The binder covered a mostly helical face of a HEPN domain-containing protein from a Candidatus Gottesmanbacteria bacterium. On this surface, leucine, methionine and tyrosine side chains lay among polar residues and charges of both signs. The binder was a 118-residue nanobody. Every structure and binding outcome described here was computed, and none was measured.

Target sequence: MNTYIALSSLAMDLDRVSIGLYRKSYKMADRFAEEALKRRREIDGKKVKPYIVKLLGDMERSLKSADNDRKAEDTLMYSTLFQNAALAIK

Starting nanobody: EVQLVESGGGLVQPGGSLRLSCTASGMEDDGYIFGWYRQAPGNQRELAATIIRSVRELYADSVKGRFTISRDKNTVYLQMNSLKPEDTAVYYCHLVQLYDTGGRDQYWGQGTQVTVSS

Predicted complex (target, then binder):
């Protein structure tokens, strides 16, 4: 898979997790969290800069958290950082 | 309306230092991203350094150990030490503001030129 597409898709999934959590649409948030984890597995760590690998790990831990308020903010932040990273390799 | 005012760019010799500042007016409290991206001629804009929720710093690998990001309320600083010619770029202040109801806004400064040359 193209790394630009994978990071962009991950960013979109995380944005939808955040939207779902803010709207208290927890089925939506859970669905897109599962999609985000699938996208994460498609990203080859050797094809991204090391700081992105660290962020991917932090994002995975955040998705498993039960703290929905913190998760809603964190997923929006990760979405933003991953989208900007994708644009840098386009 | 959020506005970003950048300062501190300039011309410096290799090995020199510069300190960039960016002040955000209209910015609200905690819960957002503040930082610096840079764009060299012919390249895409890329992360240099960012501080997340005023507690977590991230650096591009090319600047780690040489650049330090810090934040004091609505102002973010980038201390750039041991500058190299490859650090030559326009440096853009970046702000992400999160809202209690969800959603985000991103803001970019107009950029400040940093030139590292003999």
């Amino acid at each position: 898979m193209n790394t630009y597409i994978a990071l962009s898709s991950l960013a979109m999934d995380l944005d939808r997790v955040s939207i779902g959590l803010y709207r208290k649409s927890y089925k939506m948030a859970d669905r897109f969290a599962e999609e985000a984890l699938k996208r994460r597995r498609e990203i080859d760590g050797k094809k991204v800069k090391p700081y992105i690998v660290k962020l991917l790990g932090d994002m995975e831990r955040s998705l498993k958290s039960a703290d929905n308020d913190r998760k809603a903010e964190d997923t929006l932040m990760y979405s933003t950082l991953f989208q900007n990273a994708a644009l840098a390799i386009k | 309306e959020v506005q970003l005012v950048e300062s501190g760019g300039g011309l410096v010799q290799p090995g020199g230092s510069l300190r960039l500042s960016c002040t955000a007016s209209g910015m609200e409290d905690d819960g957002y991203i503040f930082g610096w991206y840079r764009q060299a001629p012919g390249n895409q804009r890329e992360l240099a350094a960012t501080i997340i929720r005023s507690v977590r710093e991230l650096y591009a690998d090319s600047v780690k150990g040489r650049f330090t990001i810090s934040r004091d309320k609505n102002t973010v600083y980038l201390q750039m030490n041991s500058l190299k010619p490859e650090d030559t770029a326009v440096y853009y202040c970046h702000l992400v503001q999160l809202y209690d109801t969800g959603g985000r806004d991103q803001y970019w400064g107009q950029g400040t030129q940093v030139t590292v040359s003999s």

Residues are numbered sequentially along each chain, without an antibody numbering scheme. In the starting model, the binder's three CDR loops met the target's helices, mainly from E73 to L81, while its framework reached target K49, P50, Y51, N84 and A88. Each variant was made from the running best, initially the starting design, and compared with it. All swaps were in the binder.

## Variant 1: R104S

R104S, in CDR3, was predicted to diminish binding sharply. The arginine had formed a salt bridge with target D15, packed against L76, and hydrogen-bonded to S79, T80 and the L76 backbone. With serine, no reliable binding pose emerged. A short, neutral side chain probably could not span these partners or pair with the aspartate's charge.

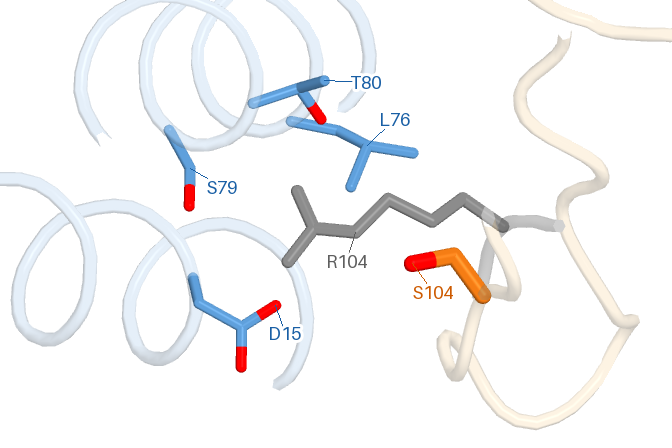
R104S beside target D15, L76, S79 and T80, with the old side chain in gray, the new one in orange and target residues in blue. Throughout, dashed lines are the polar contacts of just the one model drawn; the description keeps to bonds found in a majority of the models.

## Variant 2: R53Y

The CDR2 swap R53Y was predicted to be strongly deleterious. R53 had made a salt bridge with target E73 and rested against target R70, despite their shared charge. The tyrosine variant could not be placed with confidence, which suggested that pairing with the acid mattered more than relieving any repulsion.

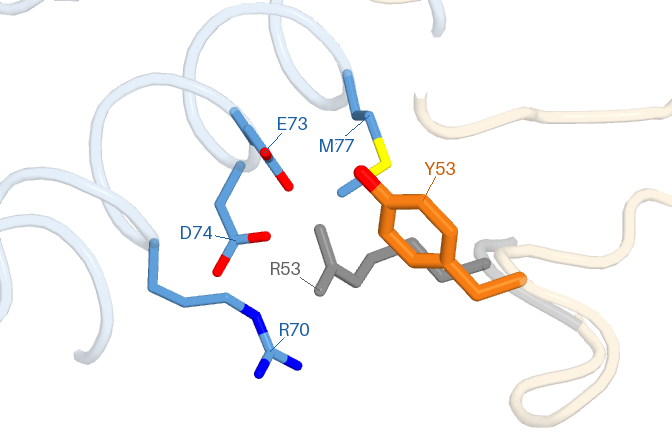
R53Y, overlaid on the earlier pose, with target R70, E73, D74 and M77.

## Variant 3: L98T+R104T

With L98T+R104T, both in CDR3, the nanobody was expected to be a much weaker binder. L98 had lain against target E73 and L76, and R104 had linked target D15, L76, S79 and T80. No dependable pose remained. Losing the arginine might have been enough, as in variant 1, so the effect of T98 was unknown.

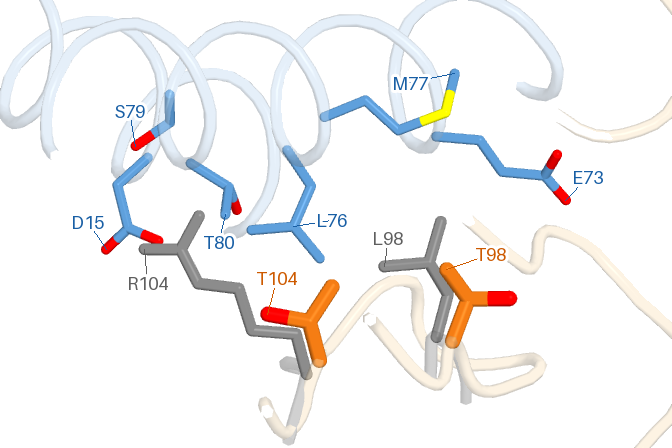
L98T+R104T, overlaid on the earlier pose, with target D15, E73, L76 and T80.

## Variant 4: G31E

G31E, in CDR1, was predicted to diminish binding greatly. Neither glycine nor glutamate kept a steady contact with the target, but the binder shifted, and its R56 lost a salt bridge with target D58. A few new contacts, including binder I33 against target L76, did not compensate. The added negative charge may have been unwelcome near target E73.

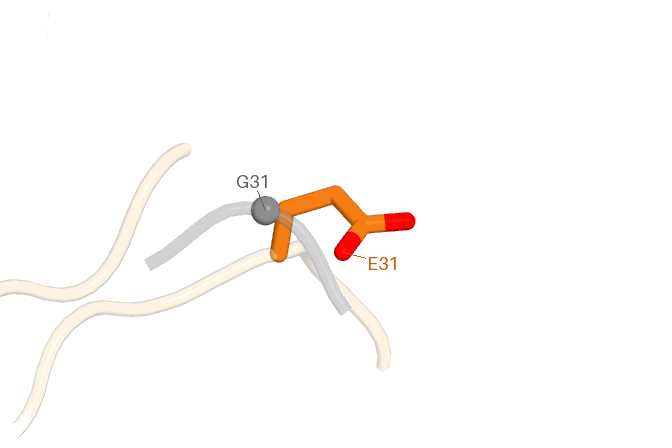
G31E, with the old binder overlaid on the new pose and no target residue near enough to draw.

## Variant 5: G31K

G31K was predicted to boost binding. Where glycine had made no lasting contact, lysine lay along target E73 and formed a salt bridge with it. Elsewhere, binder V96 gained packing against target T80, R104 lost its hydrogen bond to the target L76 backbone, and two pairs of like charges drew close. The opposite outcomes for lysine and glutamate pointed to charge complementarity as the likely cause. This variant became the running best, and K31 was carried forward.

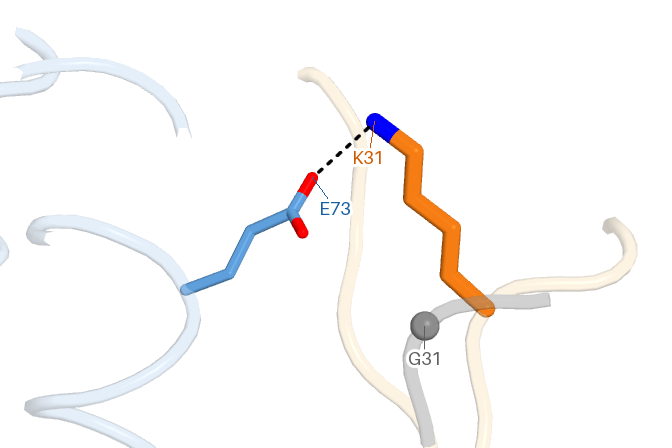
G31K beside target E73.

## Variant 6: I33L

The CDR1 swap I33L was predicted to be neutral. In the running best, isoleucine touched target M77, while leucine touched both M77 and L81. This greasy patch seemed to accept either isomer, and the extra contact brought no clear gain. The swap was not kept.

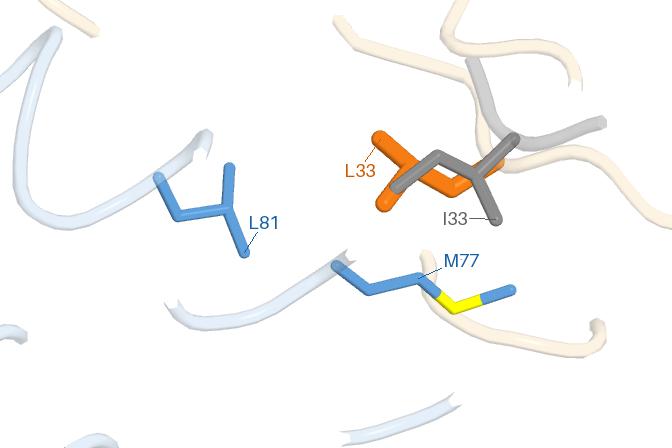
I33L beside target M77 and L81.

## Variant 7: L98R

L98R was expected to give a weaker binder. Leucine had packed against target E73 and L76. Arginine kept L76 and reached further, making a salt bridge with target D15, a hydrogen bond to S18 and a contact with I19. However, the binder moved, and its K31 lost hold of target E73. The new contacts apparently did not repay the disturbance.

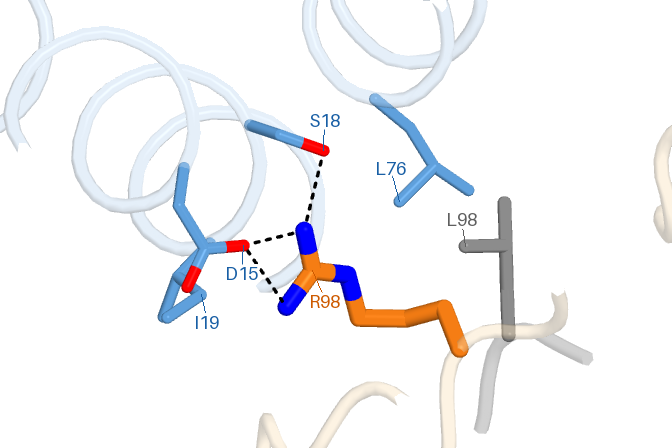
L98R with target D15, S18, I19 and L76, the old binder overlaid on the new pose.

## Variant 8: I33L+L98R

The pair I33L+L98R was predicted to be highly deleterious. R98 again reached target D15 and S18, and L33 touched target L76 as well as M77. The pose shifted once more, breaking the bridge from binder K31 to target E73. Binder R56 also came near the like-charged target R70, but the contacts did not clearly explain why the pair fared worse than L98R alone.

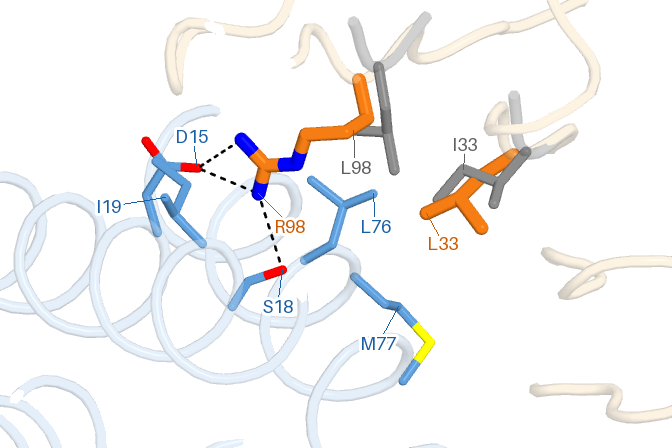
I33L+L98R with target D15, S18, L76 and M77, the old binder overlaid on the new pose.

## Variant 9: R104S

R104S, now made alongside K31, was again predicted to diminish binding severely. Without the arginine's links to target D15, L76, S79 and T80, the model found no convincing pose. The added salt bridge in CDR1 evidently could not stand in for this CDR3 anchor.

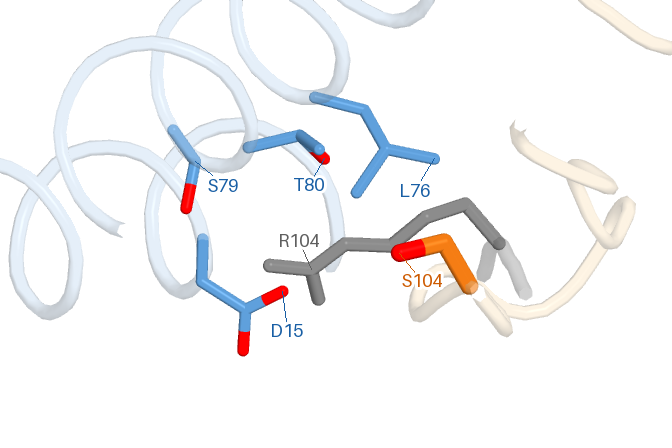
R104S beside target D15, L76, S79 and T80.

## Variant 10: G102Q

In CDR3, G102Q was predicted to be deleterious. Glycine had only grazed target Y22, whereas glutamine packed against both I19 and Y22. Meanwhile, binder R104 lost its hydrogen bond to target S79. The loop may have needed glycine's small size or backbone freedom to seat the nearby arginine.

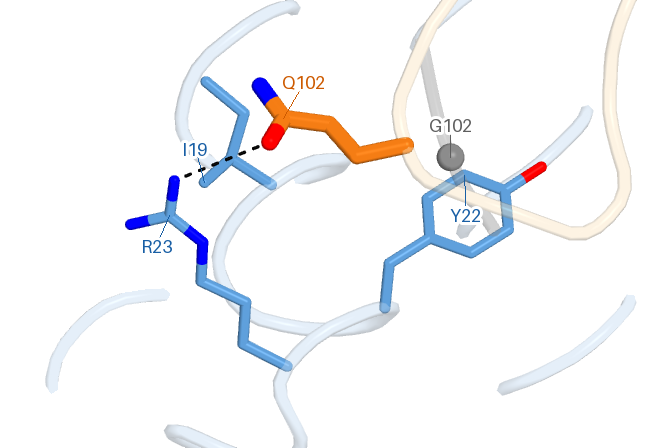
G102Q beside target I19, Y22 and R23.

## Variant 11: R53S

The R53S variant was expected to be a far weaker binder. In the running best, R53 bridged two target acids, E73 and D74, and lay against R70. Serine made no steady contact at all. Since a small residue had now fared badly too, tyrosine's bulk was unlikely to be the whole explanation for variant 2, and the missing charge was the more plausible common cause.

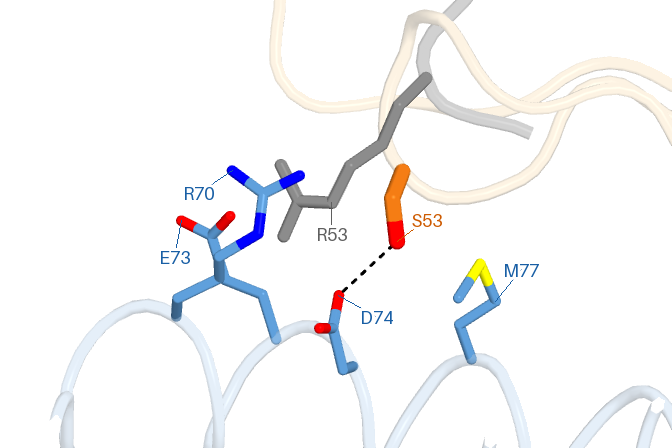
R53S beside target R70, E73, D74 and M77.

## Variant 12: L98D+G102Q

Together, L98D+G102Q were predicted to diminish binding greatly. Aspartate gave up leucine's packing on target E73 and only brushed L76, while Q102 had no stable partner. The binder shifted, and its K31 parted from target E73. An acid was plausibly a poor match beside that glutamate, although G102Q had been unfavorable by itself and L98D was not tried alone.

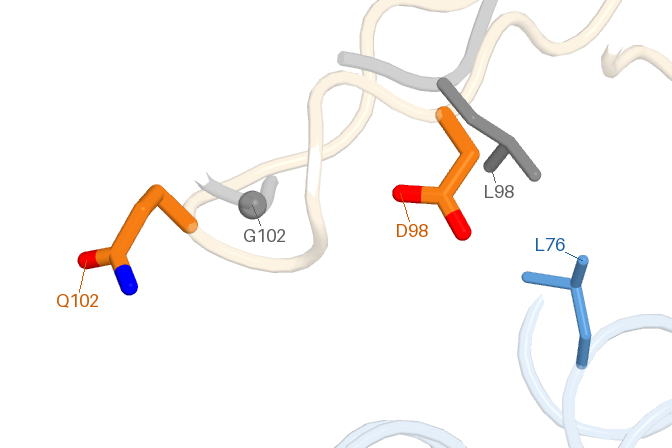
L98D+G102Q with target L76, the old binder overlaid on the new pose.

## Variant 13: R53F

R53F was predicted to be severely deleterious. Phenylalanine could not replace the salt bridges to target E73 and D74, and no trustworthy pose was found. As with tyrosine, an uncharged ring seemed a poor partner for this acidic spot.

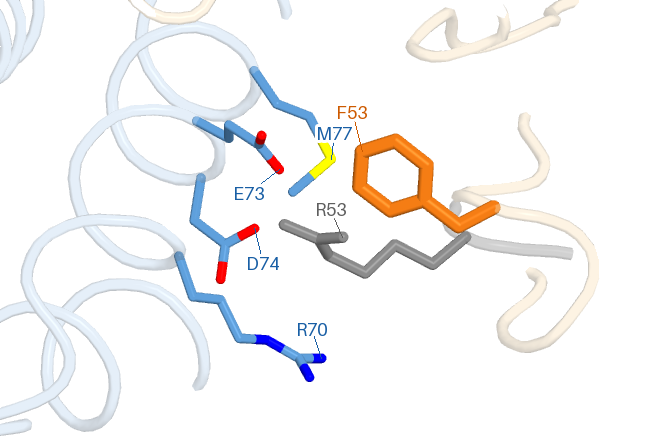
R53F, overlaid on the earlier pose, with target R70, E73, D74 and M77.

## Variant 14: L58V

L58V, in CDR2, was predicted to leave binding about the same. Leucine had rested on target L55, and valine touched both L55 and Y51. Binder D61 gained a hydrogen bond to the target Y51 backbone, while binder R56 approached the like-charged target K54. The site appeared to tolerate a smaller hydrophobic residue, and the running best kept L58.

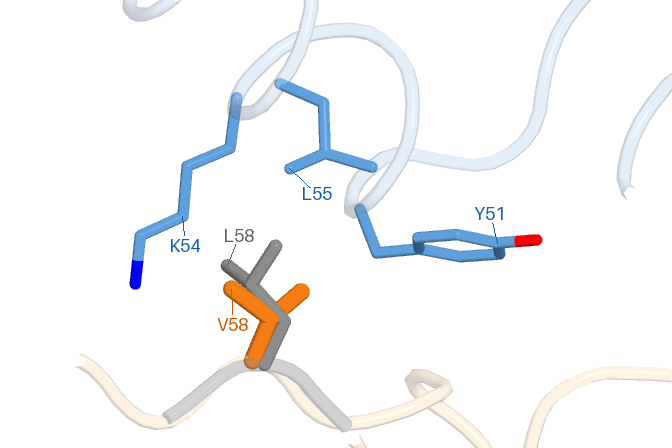
L58V beside target Y51, K54 and L55.

## Variant 15: Y99V

The CDR3 swap Y99V was expected to produce a much weaker binder. Tyrosine had made only glancing contact with target Y22, and valine made no steady contact, so direct interactions explained little. However, binder K31 lost its packing and salt bridge with target E73. The ring may have supported the loop arrangement that positioned the lysine.

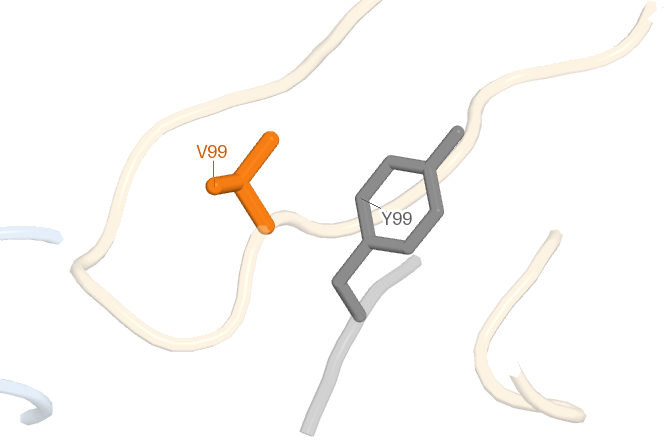
Y99V, with no target residue near enough to draw.

## Variant 16: R104K

R104K was predicted to diminish binding, though less drastically than R104S. Lysine preserved the salt bridge to target D15, the packing on L76 and the hydrogen bond to S79, but touched T80 without hydrogen-bonding to it. Binder L98 also lost contact with target E73. Positive charge seemed to do part of the job, with arginine's broad guanidinium group better able to serve several partners at once.

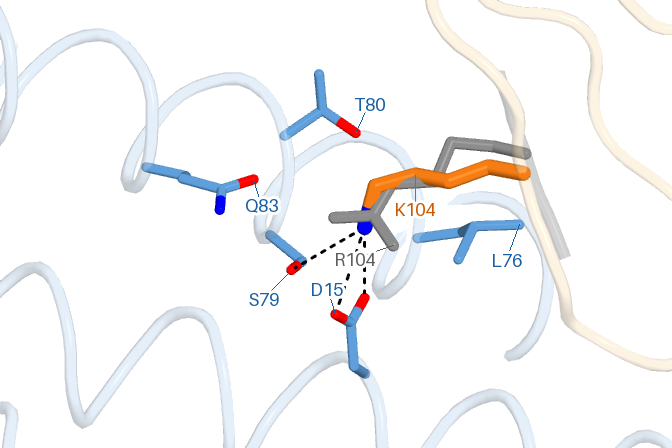
R104K beside target D15, L76, S79, T80 and Q83.

## Variant 17: R53V+R104L

R53V+R104L was predicted to be very deleterious. The two hydrophobic residues removed the salt bridges to target E73, D74 and D15, and the binder had no well-defined pose. Each arginine had already been sensitive to replacement on its own, so the loss could not be assigned to either swap.

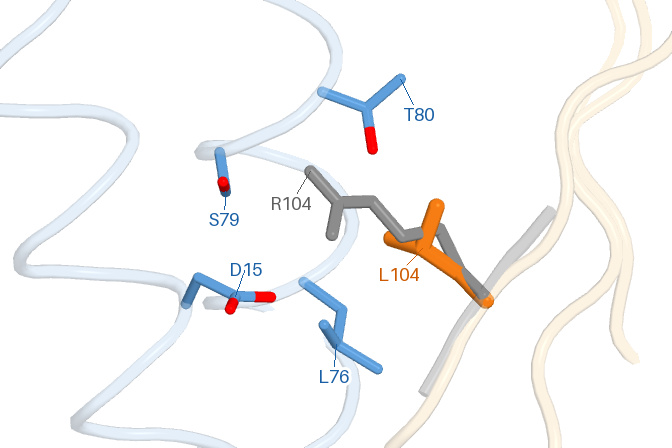
The R104L swap of this pair, overlaid on the earlier pose, with target D15, L76, S79 and T80.

## Variant 18: D100S

D100S, in CDR3, was predicted to be neutral. Aspartate and serine both just skimmed target Y22, although the backbone of binder Y99 gained a hydrogen bond to that tyrosine. The acid appeared dispensable at this edge of the interface, and the swap was not carried forward.

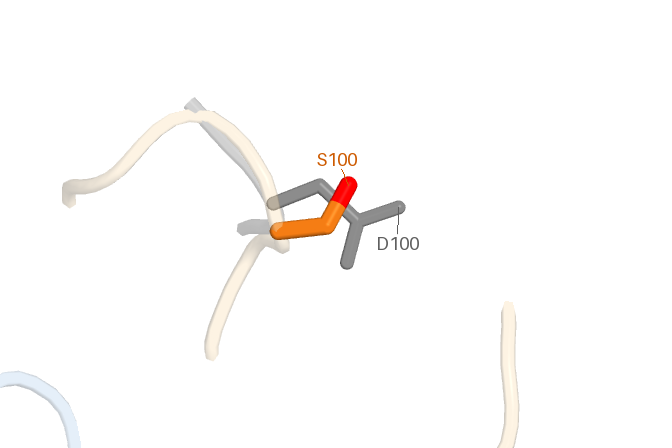
D100S, with no target residue near enough to draw.

## Variant 19: I33L+D100R

I33L+D100R was predicted to be beneficial, and it became the running best. L33 added target L81 to the existing M77 contact, and binder D61 hydrogen-bonded to the target Y51 backbone. R100, like the aspartate before it, hardly met target Y22. I33L alone had been neutral, which hinted at a role for the charge reversal, but D100R was never tried alone and the contacts did not explain the gain.

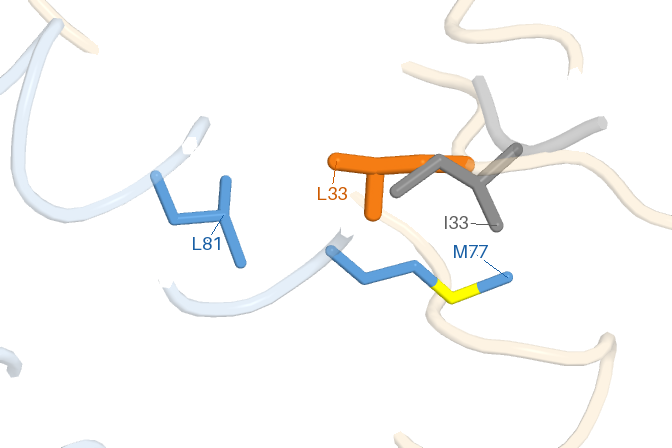
The I33L swap of this pair beside target M77 and L81.

## The overall best design

Variant 19 was the best overall, carrying G31K+I33L+D100R. It had a confidently modelled interface and was expected to be a much stronger binder than the starting nanobody.

Final sequence: EVQLVESGGGLVQPGGSLRLSCTASGMEDDKYLFGWYRQAPGNQRELAATIIRSVRELYADSVKGRFTISRDKNTVYLQMNSLKPEDTAVYYCHLVQLYRTGGRDQYWGQGTQVTVSS

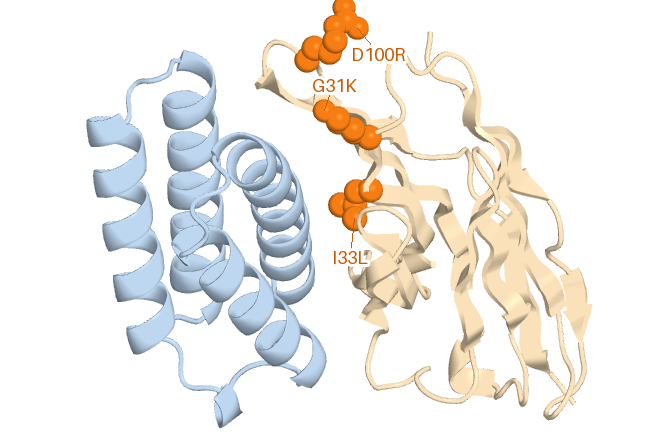
The whole final complex, with the target in pale blue, the binder in pale orange and side chains that differ from the start as orange spheres.

## What this target wanted from a binder

The predictions favored long, positively charged side chains facing the target's acids. Binder R104 tied together target D15, L76, S79 and T80, and even lysine fell short there. Binder R53 paired with target E73 and D74, and K31 gave E73 a second partner.

Between these anchors, the models favored aliphatic packing: leucine at binder position 98 against target E73, L76 and M77, and leucine or isoleucine at 33 against the M77 and L81 patch. Leucine or valine suited position 58, against target L55. CDR3 did best with Y99 and G102 retained despite their sparse contacts, while position 100 accepted aspartate, serine or, alongside L33, arginine. Binder Y37 on target N84, E46 on K49, L47 on Y51 and R56 on D58 extended the interface, but were never varied.

The predictions argued against uncharged residues at 53 or 104, an acid at 31 and a charged residue at 98. They also disfavored swaps that added local contacts while disturbing the hold of binder K31 or R104 on the target.